Designing a nanobody against archaeal ribonuclease P protein component 4

The binder covers a largely helical surface of archaeal ribonuclease P protein component 4, where leucines, valines and a tyrosine lie among lysines and asparagines. All structures and changes in binding described here come from computation, not measurement.

Target: MKNKSKLKKEVLSTVNNLFKLAEVVSRDNPKLANKYINLARKNAMKVNLKLPRNLKRKFCKHCYSYLVPGKNCRVRMHKSRIIYYCFNCKKYMRFVKR

Starting nanobody: QVQLVESGGGSAQPGGSLRLSCAVSGSISSVQLYGWFRQAPGKQRELVARILKVGGLTNYADSVKGRFTISRDNGWNTVYLQSNSLKPEDSAVYYCNVLSIGSGSSEYYNYWGQGTQVTVSS

Modelled complex:
């Protein structure tokens, strides 16, 4: 039987690479960046990998657009929260600052 | 290090075809994104086509969609650009590009070939 922990580590590496590639292409081709994010999410779902918090902040949880602060989203600090506003779907994401 | 060598450029008539090849050698296991760019005189370098190693997802510039096809061999040692229905505006130096990803959070390495000239007569 294959080790599920080893499989999750391999998928996490693939997911991290896809997020890095999304960043690289996002300036010139935001639709392609979104496709890379969707592929990363599909790979994570196949092995029940919970995305790390730092990656969850990189895309909109509502419309799944790759987020580029200052270009397609606004990031503000309010008290103890980090608030992302997505310009594509006009919805907010809120994270507790840690 | 990664080395890239383009070939297959040359002259074509309008409506003709050329197949560009890019031999990719060296430390290719870390290469995740393969692409073709082009630059005409007096213009900026522009994306033509890309292919993602994971899943084989392709992307094309609007100006070449339906006419150009990016592909690769099984080992990702060669990437191709099949360029059909060529137009004079496709005349440019075509560059192969790969993006290699390191282990660090900001470790991206772009590698470029020397370029191969494509000339489509007007």

Numbering is sequential along each chain, not an antibody scheme. Each candidate is a mutation of the parent, the best design so far, and is compared with it. Mutations are always in the binder, and the parent stays unless a replacement is stated.

1. Problem: V54, in CDR2, rests on target T14 and L18. What does V54N do? Solution: Predicted affinity is much lower, and no reliable pose emerges. A polar amide is probably a poor substitute for valine against these carbon-rich side chains.

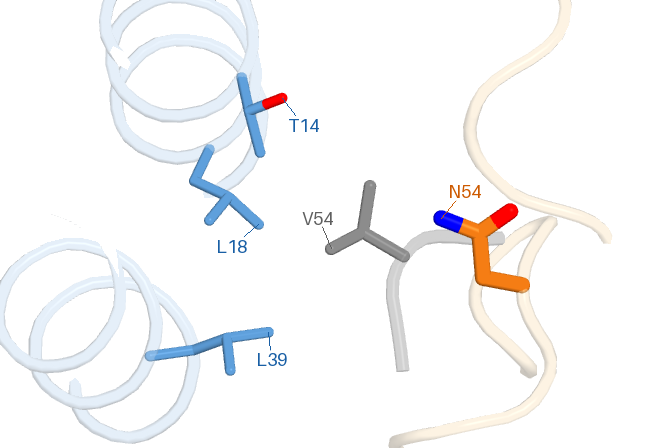
V54N near T14, L18 and L39, with the old side chain gray, the new one orange and target residues blue. Dashes in these pictures mark polar contacts in a single prediction; the description keeps to bonds found in a majority of the models.

2. Problem: L52, also in CDR2, lies against target L18 and Y36. How does L52R fare? Solution: It is predicted to bind far worse, with no dependable placement. Arginine likely brings too much length and charge into a hydrophobic spot.

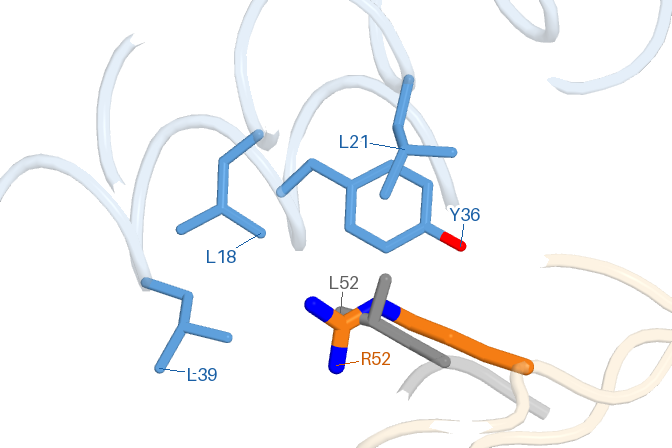
L52R with target L18, L21, Y36 and L39.

3. Problem: G102, in CDR3, makes a backbone hydrogen bond to target K20. What follows from G102Y? Solution: The modelled interface improves greatly, and this candidate becomes the parent. Y102 has no consistent target contact, but binder S106 gains a backbone hydrogen bond to K20. The contacts hardly explain so large a gain; replacing flexible glycine may favor a useful loop shape.

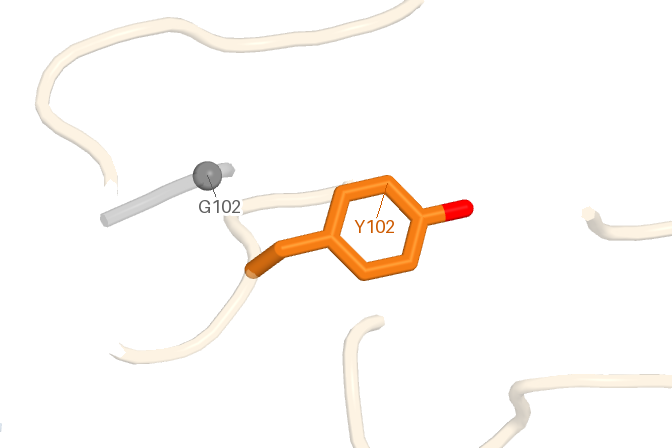
G102Y, with no target residue near enough to draw.

4. Problem: I101, in CDR3, sits against target N17, K20 and L21. What is the effect of I101Q? Solution: Predicted affinity is far lower, and the pose is uncertain. Glutamine probably cannot replace isoleucine's nonpolar fit against L21 and the carbon chain of K20.

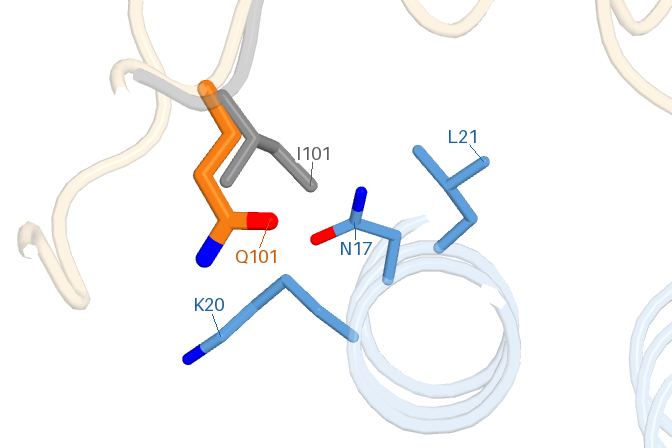
I101Q overlaid on the parent's pose, beside target N17, K20 and L21.

5. Problem: How does L52V affect the position facing target L18 and Y36? Solution: The modelled interface deteriorates sharply, leaving no trustworthy pose. Valine is hydrophobic too, but may be too short to reach these partners.

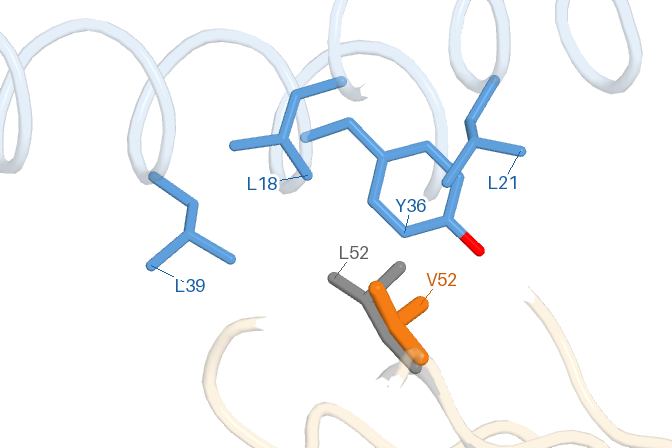
L52V with target L18, L21, Y36 and L39.

6. Problem: What happens when L52F places a ring by target L18 and Y36? Solution: This candidate is predicted to bind much worse and has no convincing placement. Alongside the valine result, this suggests the site selects for leucine's shape as well as its hydrophobicity.

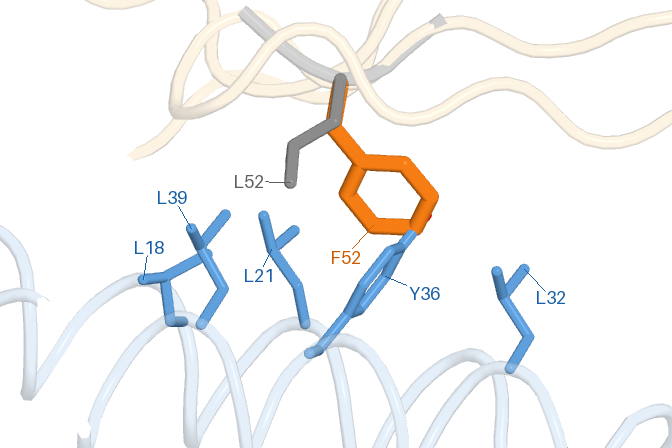
L52F overlaid on the parent's pose, among target L18, L21, L32, Y36 and L39.

7. Problem: R50, in CDR2, only grazes target V25. What does R50A do? Solution: Predicted affinity is much lower, with no reliable pose. So light a contact does not explain this, though arginine may support the binder's own structure.

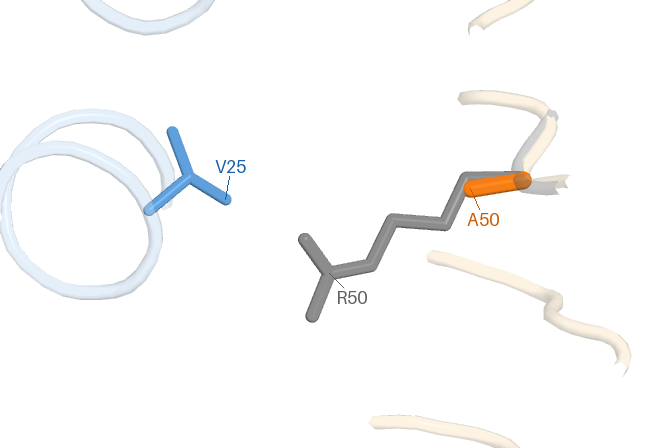
R50A overlaid on the parent's pose, near target V25.

8. Problem: The backbone of S106, in CDR3, hydrogen-bonds to target K20. How does S106R compare? Solution: Predicted affinity is about the same. R106 keeps the bond, presumably because a backbone interaction depends little on the side chain.

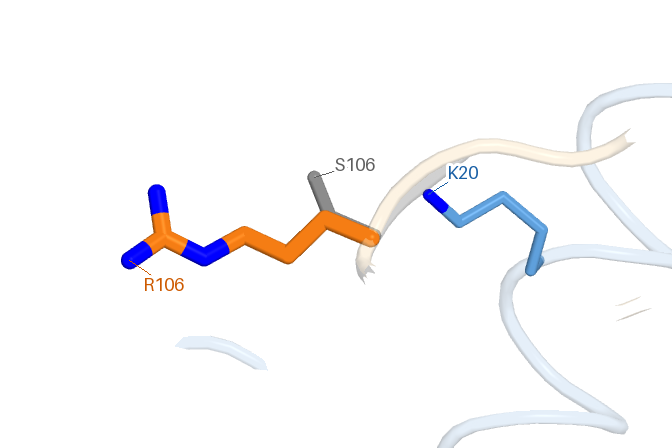
S106R beside target K20.

9. Problem: L57, in CDR2, leans on target K35 and Y36. What comes of L57I? Solution: It is predicted to bind better and becomes the parent, which now carries G102Y+L57I. I57 retains those partners and also reaches target L39. Branching closer to the backbone seems to suit this nonpolar stretch of helix.

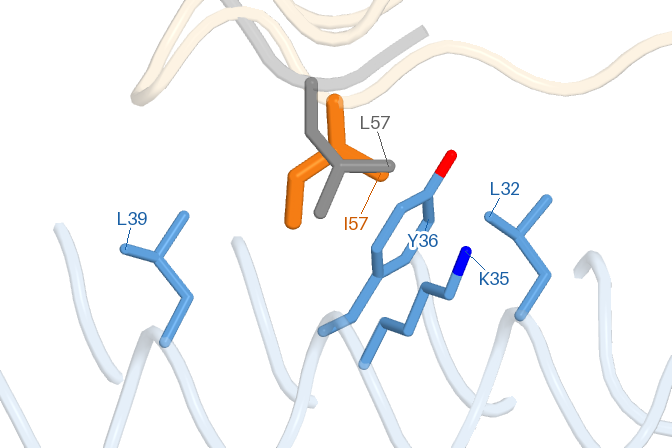
L57I with target L32, K35, Y36 and L39.

10. Problem: What does I101L do at the site formed by target N17, K20 and L21? Solution: Predicted affinity is lower. L101 touches the same residues, but binder Q32 loses its contact with N17. Leucine's different branching may subtly disturb the surrounding fit.

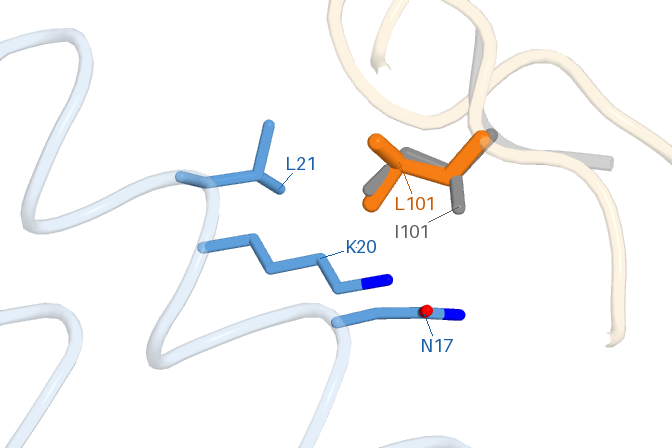
I101L with target N17, K20 and L21.

11. Problem: Y108, in CDR3, lies across target K20 and V24. How does Y108W fare? Solution: The modelled interface deteriorates greatly. The binder shifts, putting W108 against target V11, T14, V15, L18 and N43, while binder Q32, V54 and L99 lose hold of N17, L39 and L21, respectively. The larger ring system probably does not fit the original arrangement.

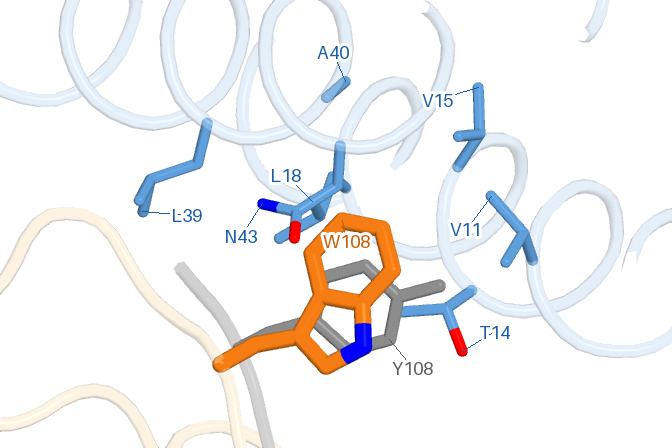
Y108W with the parent overlaid on the candidate's pose, near target V11, T14, V15, L18 and N43.

12. Problem: G55, in CDR2, just brushes target L39. What is the result of G55I? Solution: The candidate is predicted to bind far worse, without a credible pose. The loop may need glycine's small size or its unusual backbone freedom.

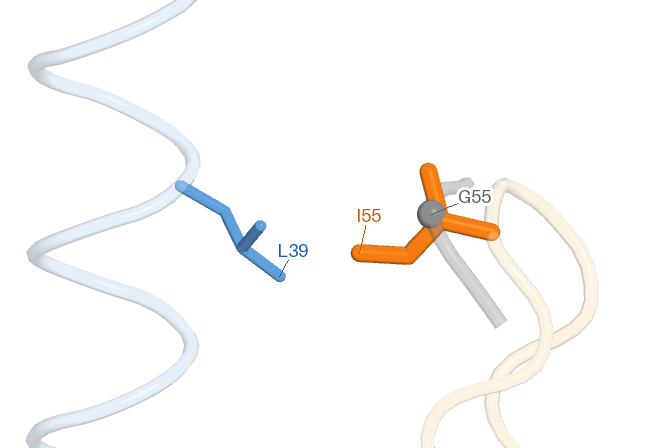
G55I beside target L39.

13. Problem: How does I101S affect the position touching target N17, K20 and L21? Solution: Predicted affinity is much lower, and placement is unreliable. Small, polar serine likely gives up the nonpolar packing, which would explain why it costs more than leucine.

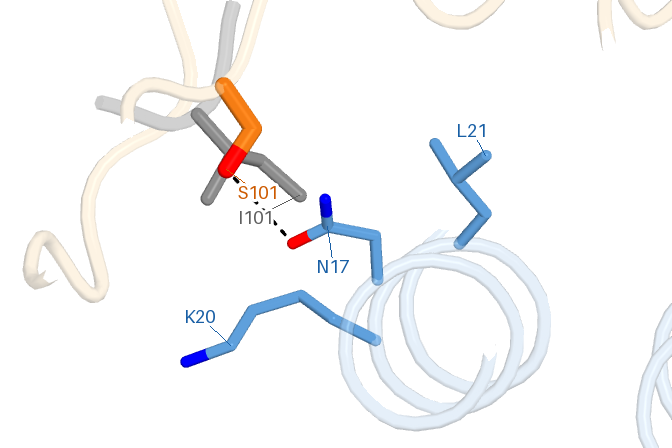
I101S with target N17, K20 and L21.

14. Problem: What does Y108L do where tyrosine meets target K20 and V24? Solution: The modelled interface is about as good as the parent's. L108 only skims K20, L21 and V24, binder L99 loses V24, and binder I101 loses L21. The contacts do not explain this tolerance, but the ring appears dispensable.

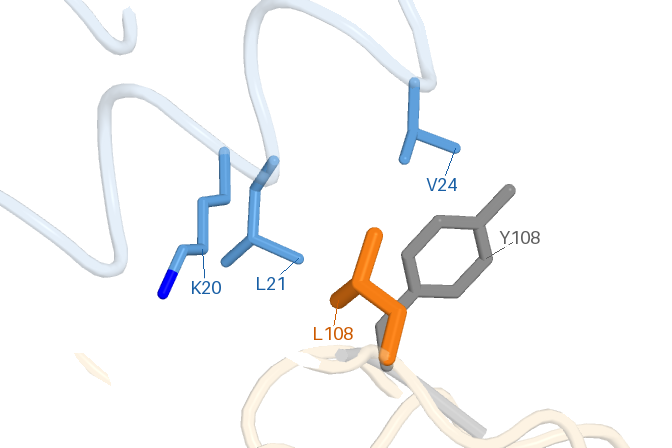
Y108L with target K20, L21 and V24.

15. Problem: What follows when Y108E puts an acid at that site by target K20 and V24? Solution: It is predicted to bind much worse. E108 touches V24 but shows no salt bridge to K20. An unpaired charge on a nonpolar surface is the likely cost.

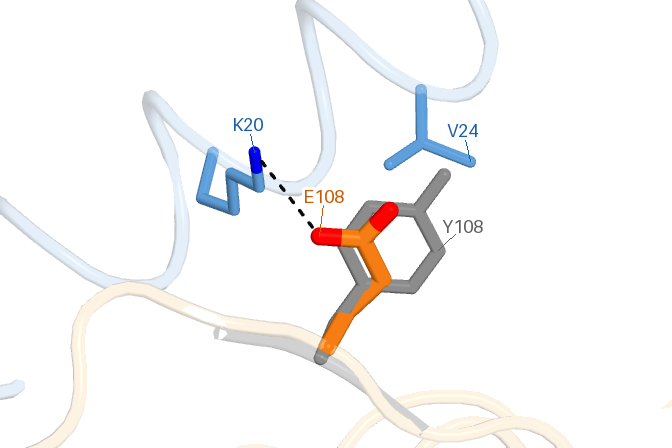
Y108E with target K20 and V24.

16. Problem: How does Y108V compare, again facing target K20 and V24? Solution: Predicted affinity is essentially unchanged. V108 touches only V24, and binder L33 loses target L21. Glutamate touches V24 too, so nonpolar character probably matters more here than the contact alone.

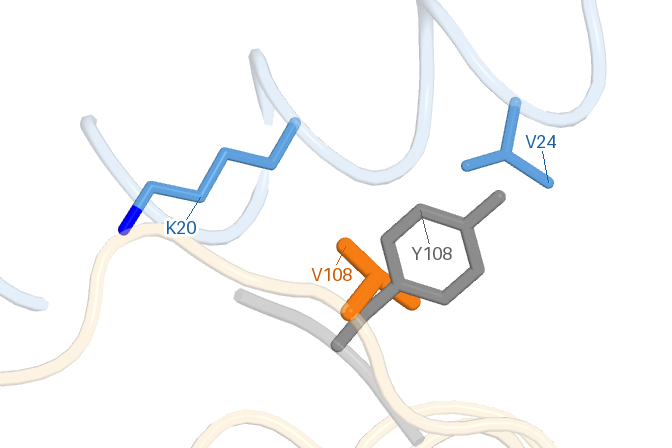
Y108V with target K20 and V24.

17. Problem: N59, in CDR2, hydrogen-bonds to target N29 and rests on L32. What does N59S do? Solution: It is predicted to bind about equally well. S59 keeps L32 but drops the hydrogen bond, while binder R50 settles against V25 and binder Q32 loses N17. The bond may be worth little, or the new packing may compensate.

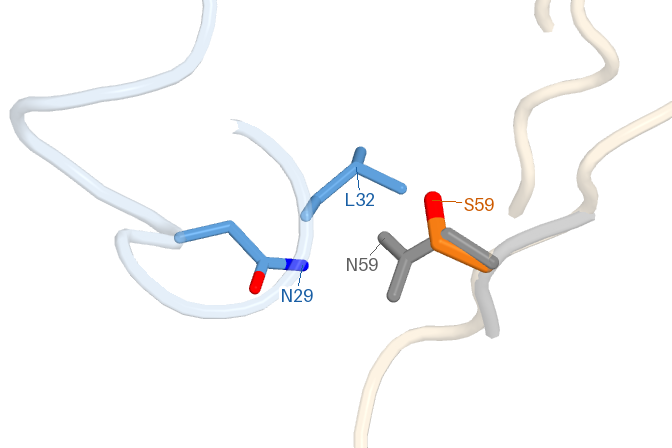
N59S with target N29 and L32.

18. Problem: What is the effect of L52P on the position against target L18 and Y36? Solution: The modelled interface deteriorates severely. In a shifted pose, P52 touches target L32, binder L33 meets V24 and V25, and binder L47 meets D28. Binder Q32 loses N17, and V54 loses T14 and L39. Proline probably lacks leucine's reach and may distort the backbone.

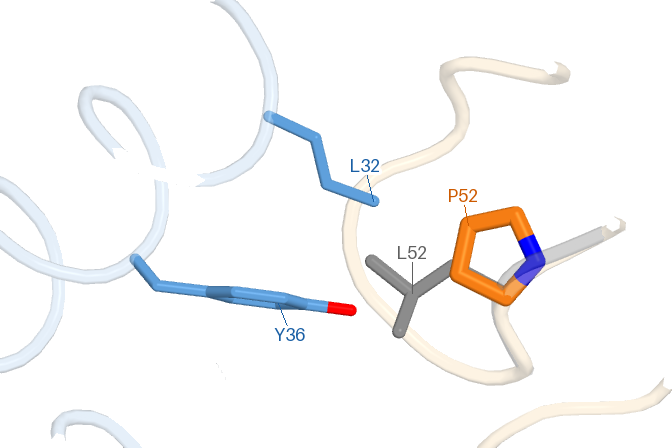
L52P with the parent overlaid on the candidate's pose, near target L32 and Y36.

19. Problem: What does G55W do where glycine lightly touches target L39? Solution: Predicted affinity is far lower. W55 reaches target T14, L18, L39 and N43, but binder Q32, V54 and I57 lose N17, L39 and Y36, respectively. As with isoleucine, added bulk or lost backbone freedom likely upsets the loop's fit.

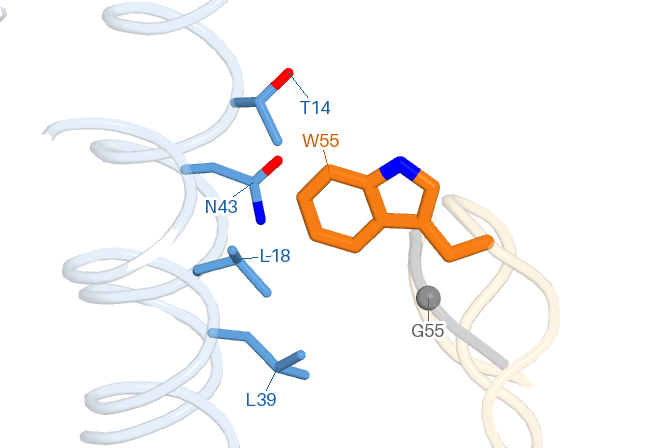
G55W with target T14, L18, L39 and N43.

The best design overall is G102Y+L57I. It has a confidently modelled interface and is predicted to bind far better than the starting nanobody.

Final nanobody: QVQLVESGGGSAQPGGSLRLSCAVSGSISSVQLYGWFRQAPGKQRELVARILKVGGITNYADSVKGRFTISRDNGWNTVYLQSNSLKPEDSAVYYCNVLSIYSGSSEYYNYWGQGTQVTVSS

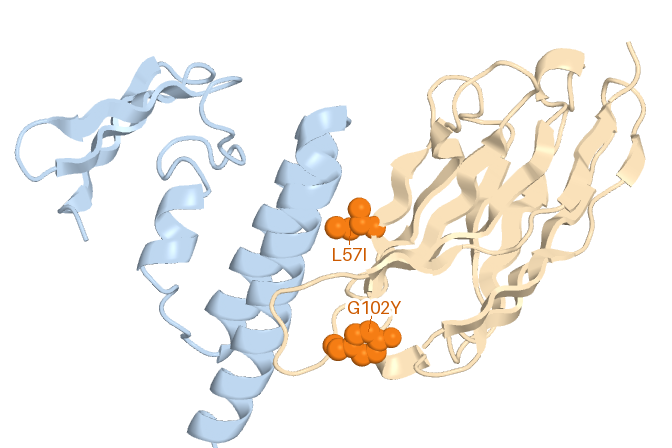
The final complex, with the target pale blue, the binder pale orange and the mutated side chains at 57 and 102 as orange spheres.

The predictions favor closely fitted nonpolar side chains against this target. In CDR2, that means leucine at 52 against target L18 and Y36, valine at 54 against T14 and L39, and isoleucine at 57 along K35, Y36 and L39. In CDR3, isoleucine is preferred at 101 against target N17, K20 and L21. Binder Q32, L33 and L99 also cover target L21, though no candidate tests them.

The predictions also favor R50, G55 and Y102, probably for structural reasons, since they touch the target little if at all. There is more freedom at 108, which accepts tyrosine, leucine or valine beside target V24, at 59, which accepts asparagine or serine, and at 106, which accepts serine or arginine.

They argue against polar side chains at 54 and 101, every replacement tried for L52, bulk at 55, and glutamate or tryptophan at 108. Extra contacts are not favored when they come at the expense of this existing fit.